# Mutations in a Minibinder Against Anthranilate Synthase Component II

The target is anthranilate synthase component II from Bacteroidota, possibly one domain of it.

Target sequence: MQVLIIDNNDSFTYNIVNILRNIENVNFDVLLTNKISIDTLQSYDKIIISPGPGKPCDFPLLNDVITCCIKTKKPLLGVCLGHQTICEYFGGELVQLKSVIHGQKHLVQINNNSYIYKSLPANIEVGLYHSWTINPKTLPNCLEITGITSDKRLMSIKHKEYDIYGLQFHPESFMTKYGNKILENFIKI

Starting binder: MSEHEERKKVAEEIQEVFGEILVKFFKKVGNDEELRKRLVKLDKLGGELLYNMDLEKEKKFLKMLKEQLKKVEDQTVEDFEEFMKEAKKLA

The predicted pose of the binder on its target:
Amino acid sequence: MQVLIIDNNDSFTYNIVNILRNIENVNFDVLLTNKISIDTLQSYDKIIISPGPGKPCDFPLLNDVITCCIKTKKPLLGVCLGHQTICEYFGGELVQLKSVIHGQKHLVQINNNSYIYKSLPANIEVGLYHSWTINPKTLPNCLEITGITSDKRLMSIKHKEYDIYGLQFHPESFMTKYGNKILENFIKI
Amino acid sequence: MSEHEERKKVAEEIQEVFGEILVKFFKKVGNDEELRKRLVKLDKLGGELLYNMDLEKEKKFLKMLKEQLKKVEDQTVEDFEEFMKEAKKLA
């Protein structure tokens, strides 16, 4: 199993690496976004887009990554910025929060019939570190909601046809209790 | 038990204990945005330190974290920052 982690210059990428290196029969590379090309993706079975500063428009190559994953049917996971990029790619609208979330523990109600959430309880505690989110009223029909807070904040999605997943929360955060299981489930698709 | 399996077990315990410390500190600081930003830096530092540790250093870090968890109620963010400086010496 060959996994590419696309690093958007975020030190949370270390936490993703720390989890993946403990999964058996997985090899992975970490490449900065400005060091990849679409030809690079051909060597990998699965793609993870890291968190990062800024907005999806700051990383236009990521749209080409999503297109490639659709065409080749490679599983794709986007975390925080990566989630926002996936949602925006399919037509969702990004909105700025009134207050930046600097490290919060929240309960997310998840659809544990979704493959990455298998064997997890219906409510999980997650770490949040974001200032932007997707307006849930703009979520395109091709995406299903797989995680939501009690006050209706969108926390995760899955594409209805492809193995394309987005998480607004940080599975790699120490505050996300089941984060290692979520990443392991994605890797085992 | 293989080294891979043992490292996974130790890493899971570190996540649980370090995560609990972070949750307790975030509750303690409430809505103080400056202190919350400092805690986020410590969360990120934890991942960076683990990246640079072998299994024996991870075991020592886990032991340090368990002792730190016992003290959290009486500590400040400054105390937690000092704890992380000491943990950095393991890496």

The structures and binding effects described here were all computed; plausible as they may be, none has been measured.

**Mutant 1.** G19W + V23Y changed two positions on binder helix 1. G19 made only slight contact with target F174 and M175, in a loop, while V23 rested against target K105 and M175. The pair was expected to reduce affinity, so the starting design remained the running best. W19 now lay against target M175 and K177, with a side-chain hydrogen bond to the M175 backbone. Y23 gained a hydrogen bond to K105 but lost M175. The added aromatic bulk may have fitted poorly here, though the two mutations were not separated.

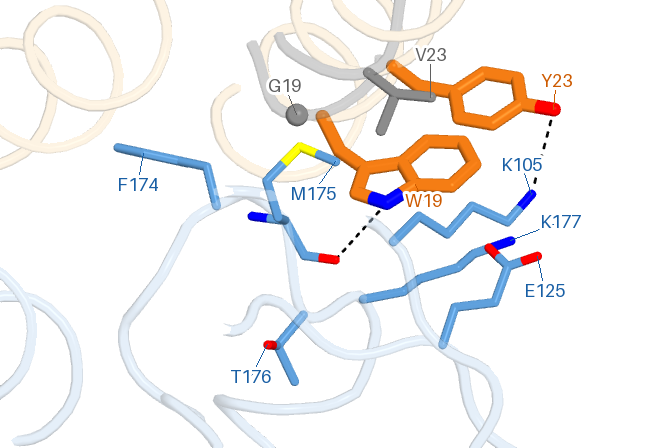
Close-up of G19W and V23Y, with the old side chains in gray, the new ones in orange and target residues, including K105, F174 and M175, in blue. Here and below, any dashes link polar atoms that lie close in one sampled model; the text goes by what most predictions agree on, which may be fewer bonds.

**Mutant 2.** E5K + E33K reversed two charges. E5, on helix 1, had no steady contact with the target, and E33, on helix 2, only brushed target H102. Predicted affinity was essentially unchanged, and the running best stayed in place. K5 came lightly against target E24, an opposite charge, while K33 made no lasting contact. Charges this loosely engaged probably contribute little.

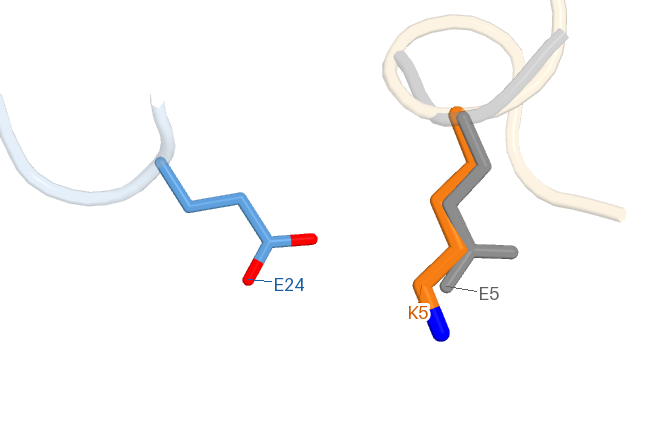
Close-up of E5K beside target E24.

**Mutant 3.** K8R + V40L were both conservative in character. On helix 1, K8 touched target N22 and formed a salt bridge with target E184; on helix 2, V40 sat against target H102 and Y129. No clear change in affinity was predicted, and neither mutation was kept. R8 preserved the salt bridge but not the N22 contact, while L40 exchanged H102 for F12 and held on to Y129. Keeping the positive charge at 8 and a nonpolar side chain at 40 may explain the tolerance.

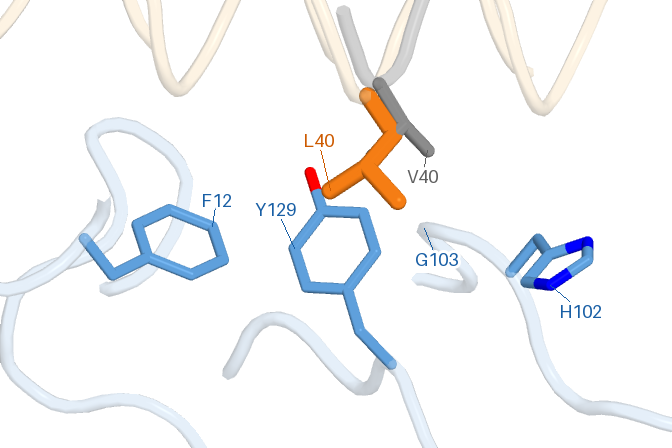
Close-up of V40L near target F12, H102, G103 and Y129.

**Mutant 4.** R7L + K8R fell next to each other on helix 1. R7 lay close to target R21, a like charge, and K8 had the N22 contact and E184 salt bridge already described. This mutant was expected to reduce affinity, and the running best was unchanged. R8 again kept its salt bridge, and L7 made only faint contact with N22. Since K8R was also present in the neutral mutant 3, suspicion falls on R7L. The contacts do not explain why, because removing a like charge might have been expected to help.

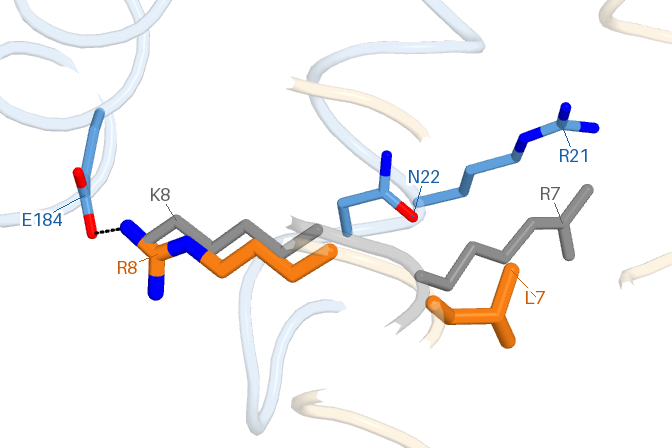
Close-up of R7L and K8R near target R21, N22 and E184.

**Mutant 5.** A87V was a single mutation on helix 4, where A87 had no steady contact with the target. Predicted affinity was higher, and A87V was carried forward into a new running best. V87 did not touch the target either, so the contacts offer no explanation. Any benefit would have to be indirect, perhaps through the binder's own packing.

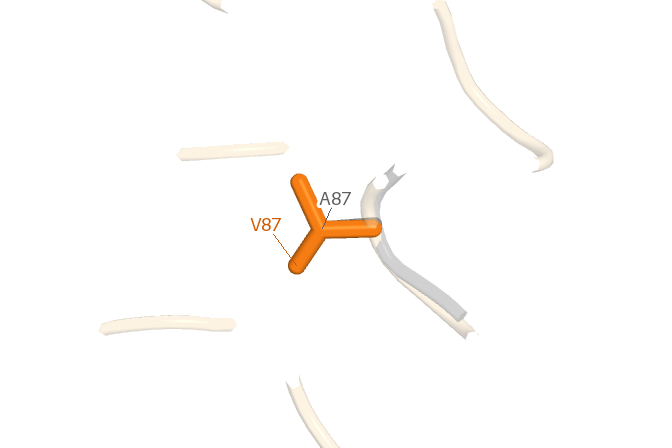
Close-up of A87V, with no target residue close enough to be drawn.

**Mutant 6.** H4K + D43E was built on the design carrying V87. H4, on helix 1, touched target N22 and E24 and hydrogen-bonded through its side chain to the N22 backbone. D43, on helix 2, touched target Y129 and hydrogen-bonded to it. Together the mutations were expected to enhance affinity, and both were carried forward. K4 had only light contacts, with R21, N22, I23 and E24. E43 reached F12, Y129 and F174, with hydrogen bonds to Y129, S173 and the F174 backbone, and binder K44 gained a salt bridge with target D10. The longer acid at 43 is a likely contributor, but the pair was not split.

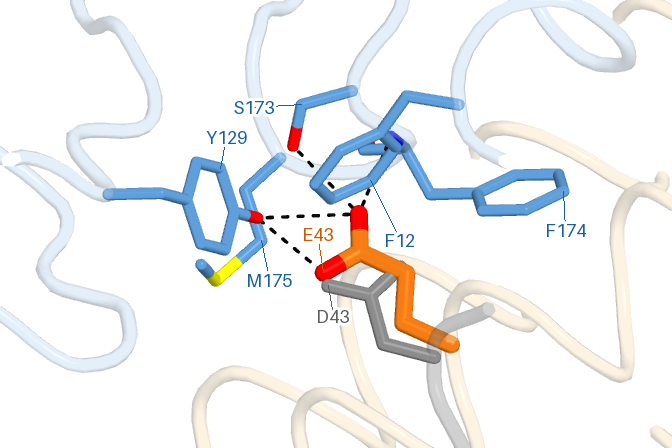
Close-up of D43E among target F12, Y129, S173, F174 and M175.

**Mutant 7.** G19P returned to the helix 1 glycine that lay lightly against target F174 and M175. Its predicted affinity was far lower, and G19 was retained. P19 did rest against F174, but hydrogen bonds elsewhere on the same helix were lost, from binder E12 to target N180 and from Q15 to the T176 backbone. Proline disrupts helices, so the probable cost was to the shape of helix 1 rather than to any contact of residue 19.

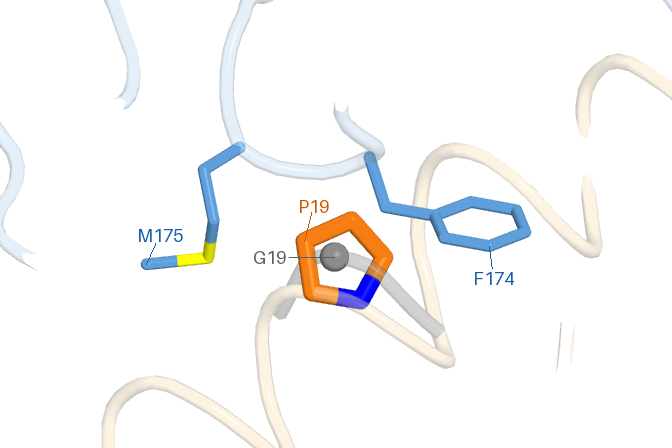
Close-up of G19P near target F174 and M175.

**Mutant 8.** G47D + L50F altered helix 2 where it faces the target helix containing N15 and N18. G47 gave a backbone hydrogen bond to N18. L50 touched N18 and F174, and its backbone hydrogen-bonded to R21. The mutant was expected to reduce affinity severely, and the running best stood. Both backbone hydrogen bonds survived and D47 touched N15, but F50 lost F174, and binder L22 lost its contact with M175. Extra bulk in a close-fitting region is a reasonable suspect, although the pair does not show which mutation did the harm.

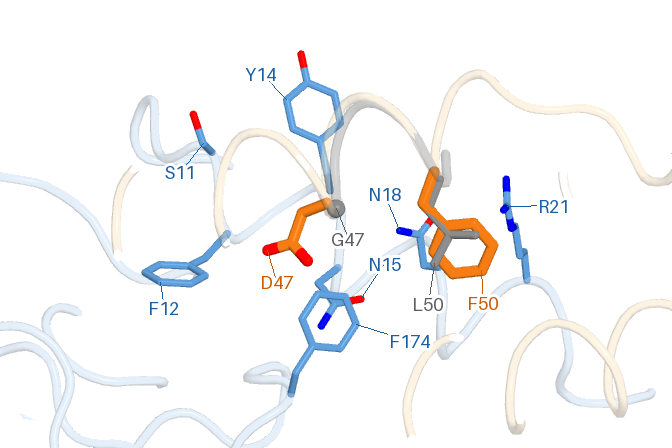
Close-up of G47D and L50F near target N15, N18, R21 and F174.

**Mutant 9.** L50N tested position 50 alone, replacing the leucine that touched target N18 and F174 and hydrogen-bonded through its backbone to R21. Predicted affinity held about level, and L50 was kept. N50 lost both side-chain contacts but retained the backbone hydrogen bond. The leucine side chain therefore seems to add little, and losing its F174 contact is unlikely to account for mutant 8 by itself.

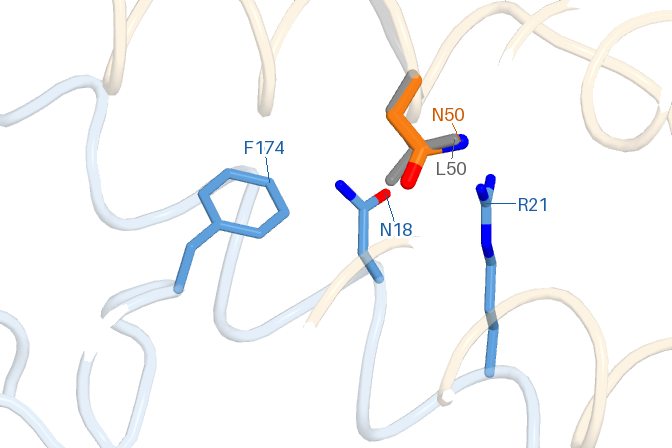
Close-up of L50N near target N18, R21 and F174.

**Mutant 10.** E12L + E43V replaced two acids with nonpolar residues. E12, on helix 1, hydrogen-bonded to target N180; E43, on helix 2, held the contacts and hydrogen bonds gained in mutant 6. Predicted affinity was much lower, and both glutamates stayed. L12 still touched N180, but V43 only grazed F12, Y129 and F174 and made no hydrogen bonds. The K44 salt bridge with D10 also disappeared. Loss of the polar contacts at 43 is the likelier cause, since the E12 hydrogen bond had also been absent from the neutral mutant 3.

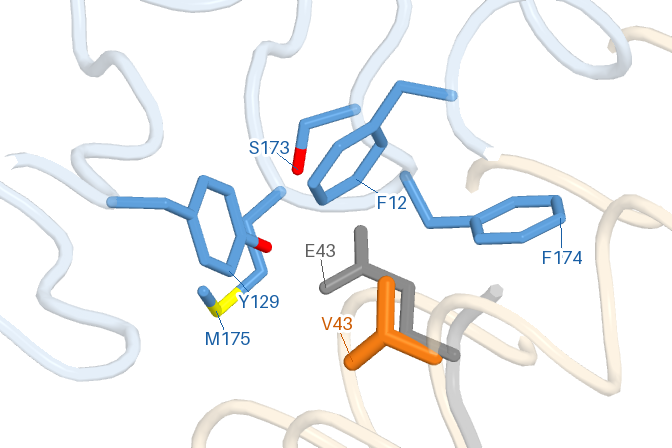
Close-up of E43V among target F12, Y129, S173, F174 and M175.

**Mutant 11.** K4E reversed the charge at the start of helix 1, where K4 lay loosely near target R21, N22, I23 and E24. The prediction showed no meaningful change, and K4 remained. E4 sat close to target E24, a like charge, yet without an evident penalty. At so loosely held a position, charge may matter little.

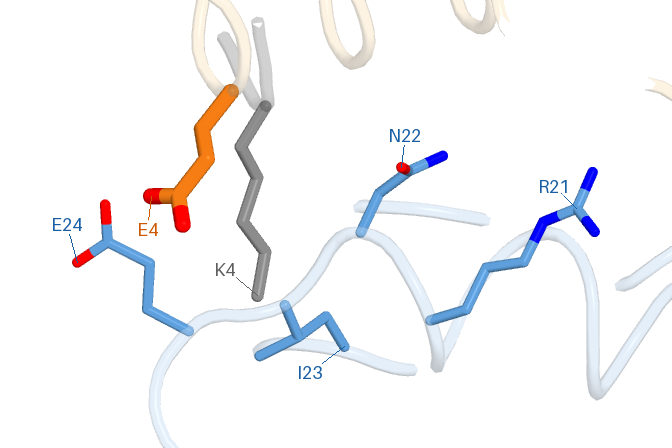
Close-up of K4E near target R21, N22, I23 and E24.

**Mutant 12.** Q15V + K37Y affected helices 1 and 2. Q15 lay against target F174 and hydrogen-bonded through its side chain to the T176 backbone; K37 rested against target H102. Affinity was predicted to stay much the same, and neither mutation was adopted. V15 kept F174 but not the hydrogen bond, while Y37 had only a weak contact with H102. The nonpolar contact at 15 may be enough without the hydrogen bond.

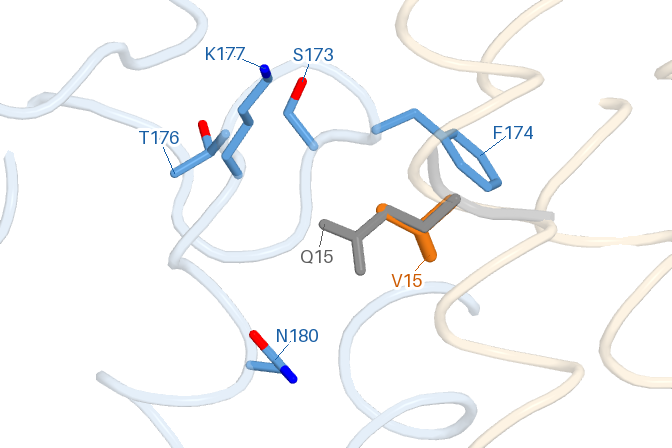
Close-up of Q15V near target S173, F174, T176, K177 and N180.

**Mutant 13.** E58K, on helix 3, replaced a glutamate that formed a salt bridge with target R21. No clear difference in affinity was predicted, and E58 was retained. K58 placed a like charge near R21, and the L50 backbone hydrogen bond to R21 was lost. Binder Y51 now touched R21, and Q15 hydrogen-bonded to N180. These gains may have offset the losses; in any case, the salt bridge did not appear decisive.

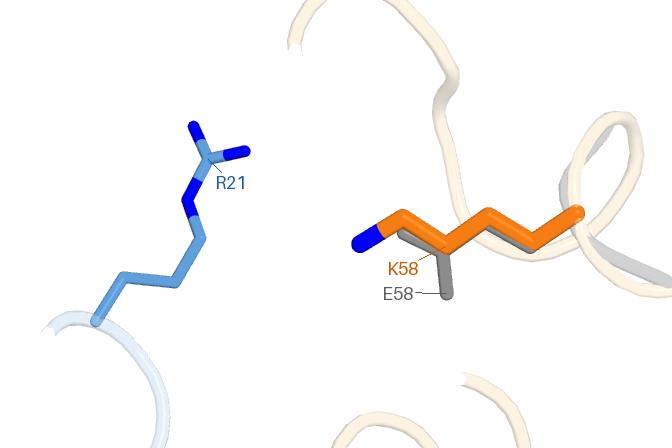
Close-up of E58K beside target R21.

**Mutant 14.** E43L + K44H changed neighbors on helix 2. E43 touched target F12, Y129 and F174 and hydrogen-bonded to Y129, S173 and the F174 backbone; K44 touched F12 and formed a salt bridge with D10. The mutant was expected to reduce affinity greatly, leaving the running best as it was. L43 kept all three nonpolar contacts but no hydrogen bonds, and H44 touched S11 and F12 without the salt bridge. Contact alone apparently could not replace the polar interactions, though the pair leaves their shares unresolved.

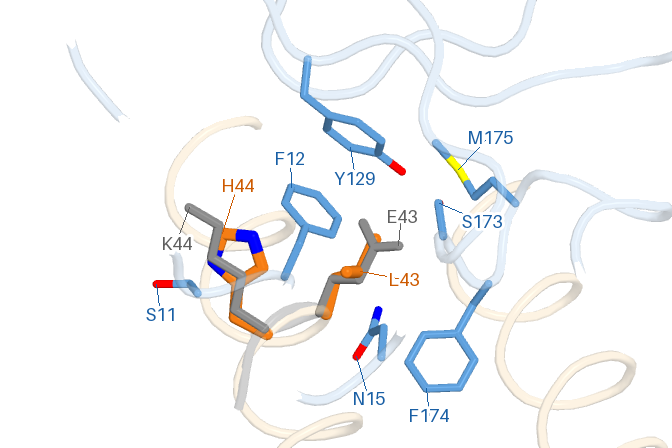
Close-up of E43L and K44H near target S11, F12, Y129, S173 and F174.

**Mutant 15.** V23S + V40L involved helix 1 and helix 2. V23 rested against target K105 and M175, and V40 against H102 and Y129. Predicted affinity was lower, and both valines stayed. S23 hydrogen-bonded to K105 but lost M175; L40 again traded H102 for F12. The K44 salt bridge with D10 was also missing. Because V40L had been neutral alongside K8R, the small, polar serine is the more likely cause, though not a proven one.

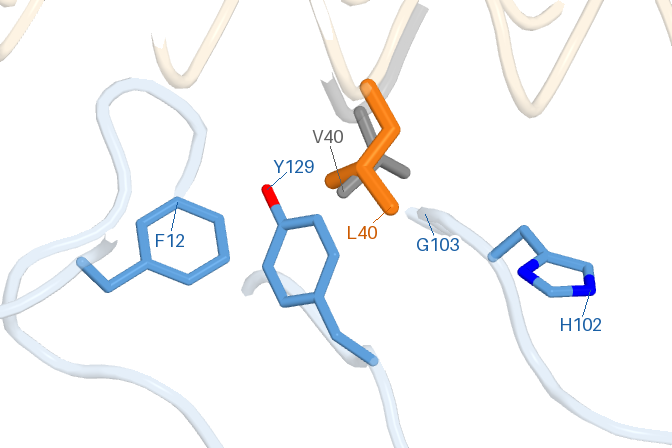
Close-up of V40L near target F12, H102, G103 and Y129.

**Mutant 16.** K37L + K44L removed two positive charges from helix 2. K37 lay against target H102, while K44 touched F12 and paired with D10. Predicted affinity was nearly the same, and the lysines were kept. L37 maintained the H102 contact, and L44 gave up the salt bridge but touched S11 and F12. Nonpolar contact may have made up for the lost charge pairing.

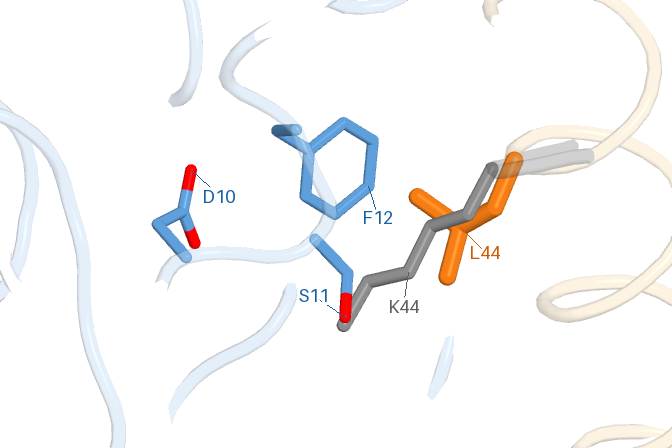
Close-up of K44L near target D10, S11 and F12.

**Mutant 17.** A11F + E48M introduced larger nonpolar side chains on helices 1 and 2. A11 only skimmed target N22, and E48 lay against target Y14. The pair was expected to enhance affinity, and both mutations were carried forward. F11 reached N18 and I19, while M48 kept the Y14 contact. The new nonpolar contact at 11 is a plausible source of the gain, but E48M was never tested apart from it.

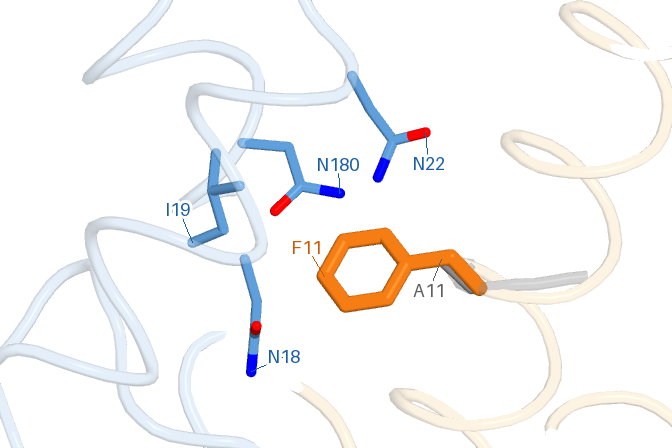
Close-up of A11F near target N18, I19, N22 and N180.

The overall best design was mutant 17, carrying H4K, A11F, D43E, E48M and A87V. Its predicted affinity was far higher than that of the starting binder.

Final binder: MSEKEERKKVFEEIQEVFGEILVKFFKKVGNDEELRKRLVKLEKLGGMLLYNMDLEKEKKFLKMLKEQLKKVEDQTVEDFEEFMKEVKKLA

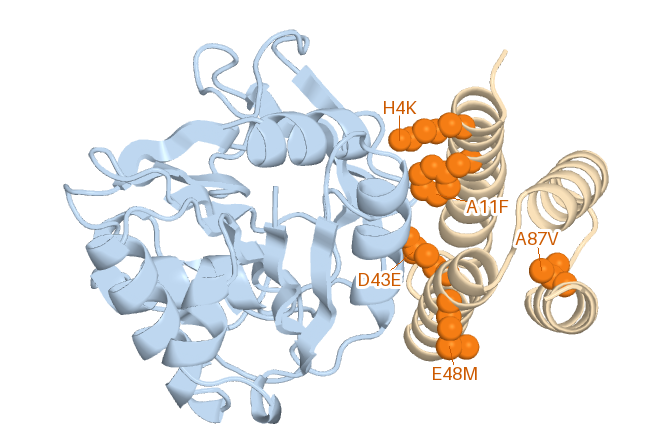
The whole final complex, with the target in pale blue, the binder in pale orange and the side chains that differ from the start as orange spheres.

The predictions favor a binder that lays helices 1 and 2 against the target helix spanning S11 to N22 and the loop from S173 to M175. Position 43 gives the clearest chemical lesson. It favors glutamate, an acid long enough to hydrogen-bond to Y129, S173 and the F174 backbone while touching F12. Valine and leucine there each accompanied a large predicted loss, though always with a second mutation.

On helix 1, position 11 favors a large aromatic side chain against N18 and I19, and position 48 on helix 2 accepts methionine against Y14; their separate shares are unknown. Position 23 favors valine, a modest nonpolar residue touching K105 and M175, since tyrosine and serine both appeared in weaker mutants, each with a partner. R7 is best kept, although its contacts do not say why.

Position 19 favors glycine. Proline alone was strongly unfavorable, and tryptophan appeared in a weaker pair. Position 47 is also best left as glycine, because aspartate there came with a large loss, even if L50F may share the blame.

Other positions look more forgiving. Lysine and glutamate were equivalent at 4; leucine could replace valine at 40 beside K8R; and 15, 37, 44, 50 and 58 each tolerated at least one substantial change. Individual salt bridges to D10 or R21 therefore seem less important than the polar network around residue 43. The gain from A87V, far from the target, is a reminder that contacts do not account for every predicted improvement.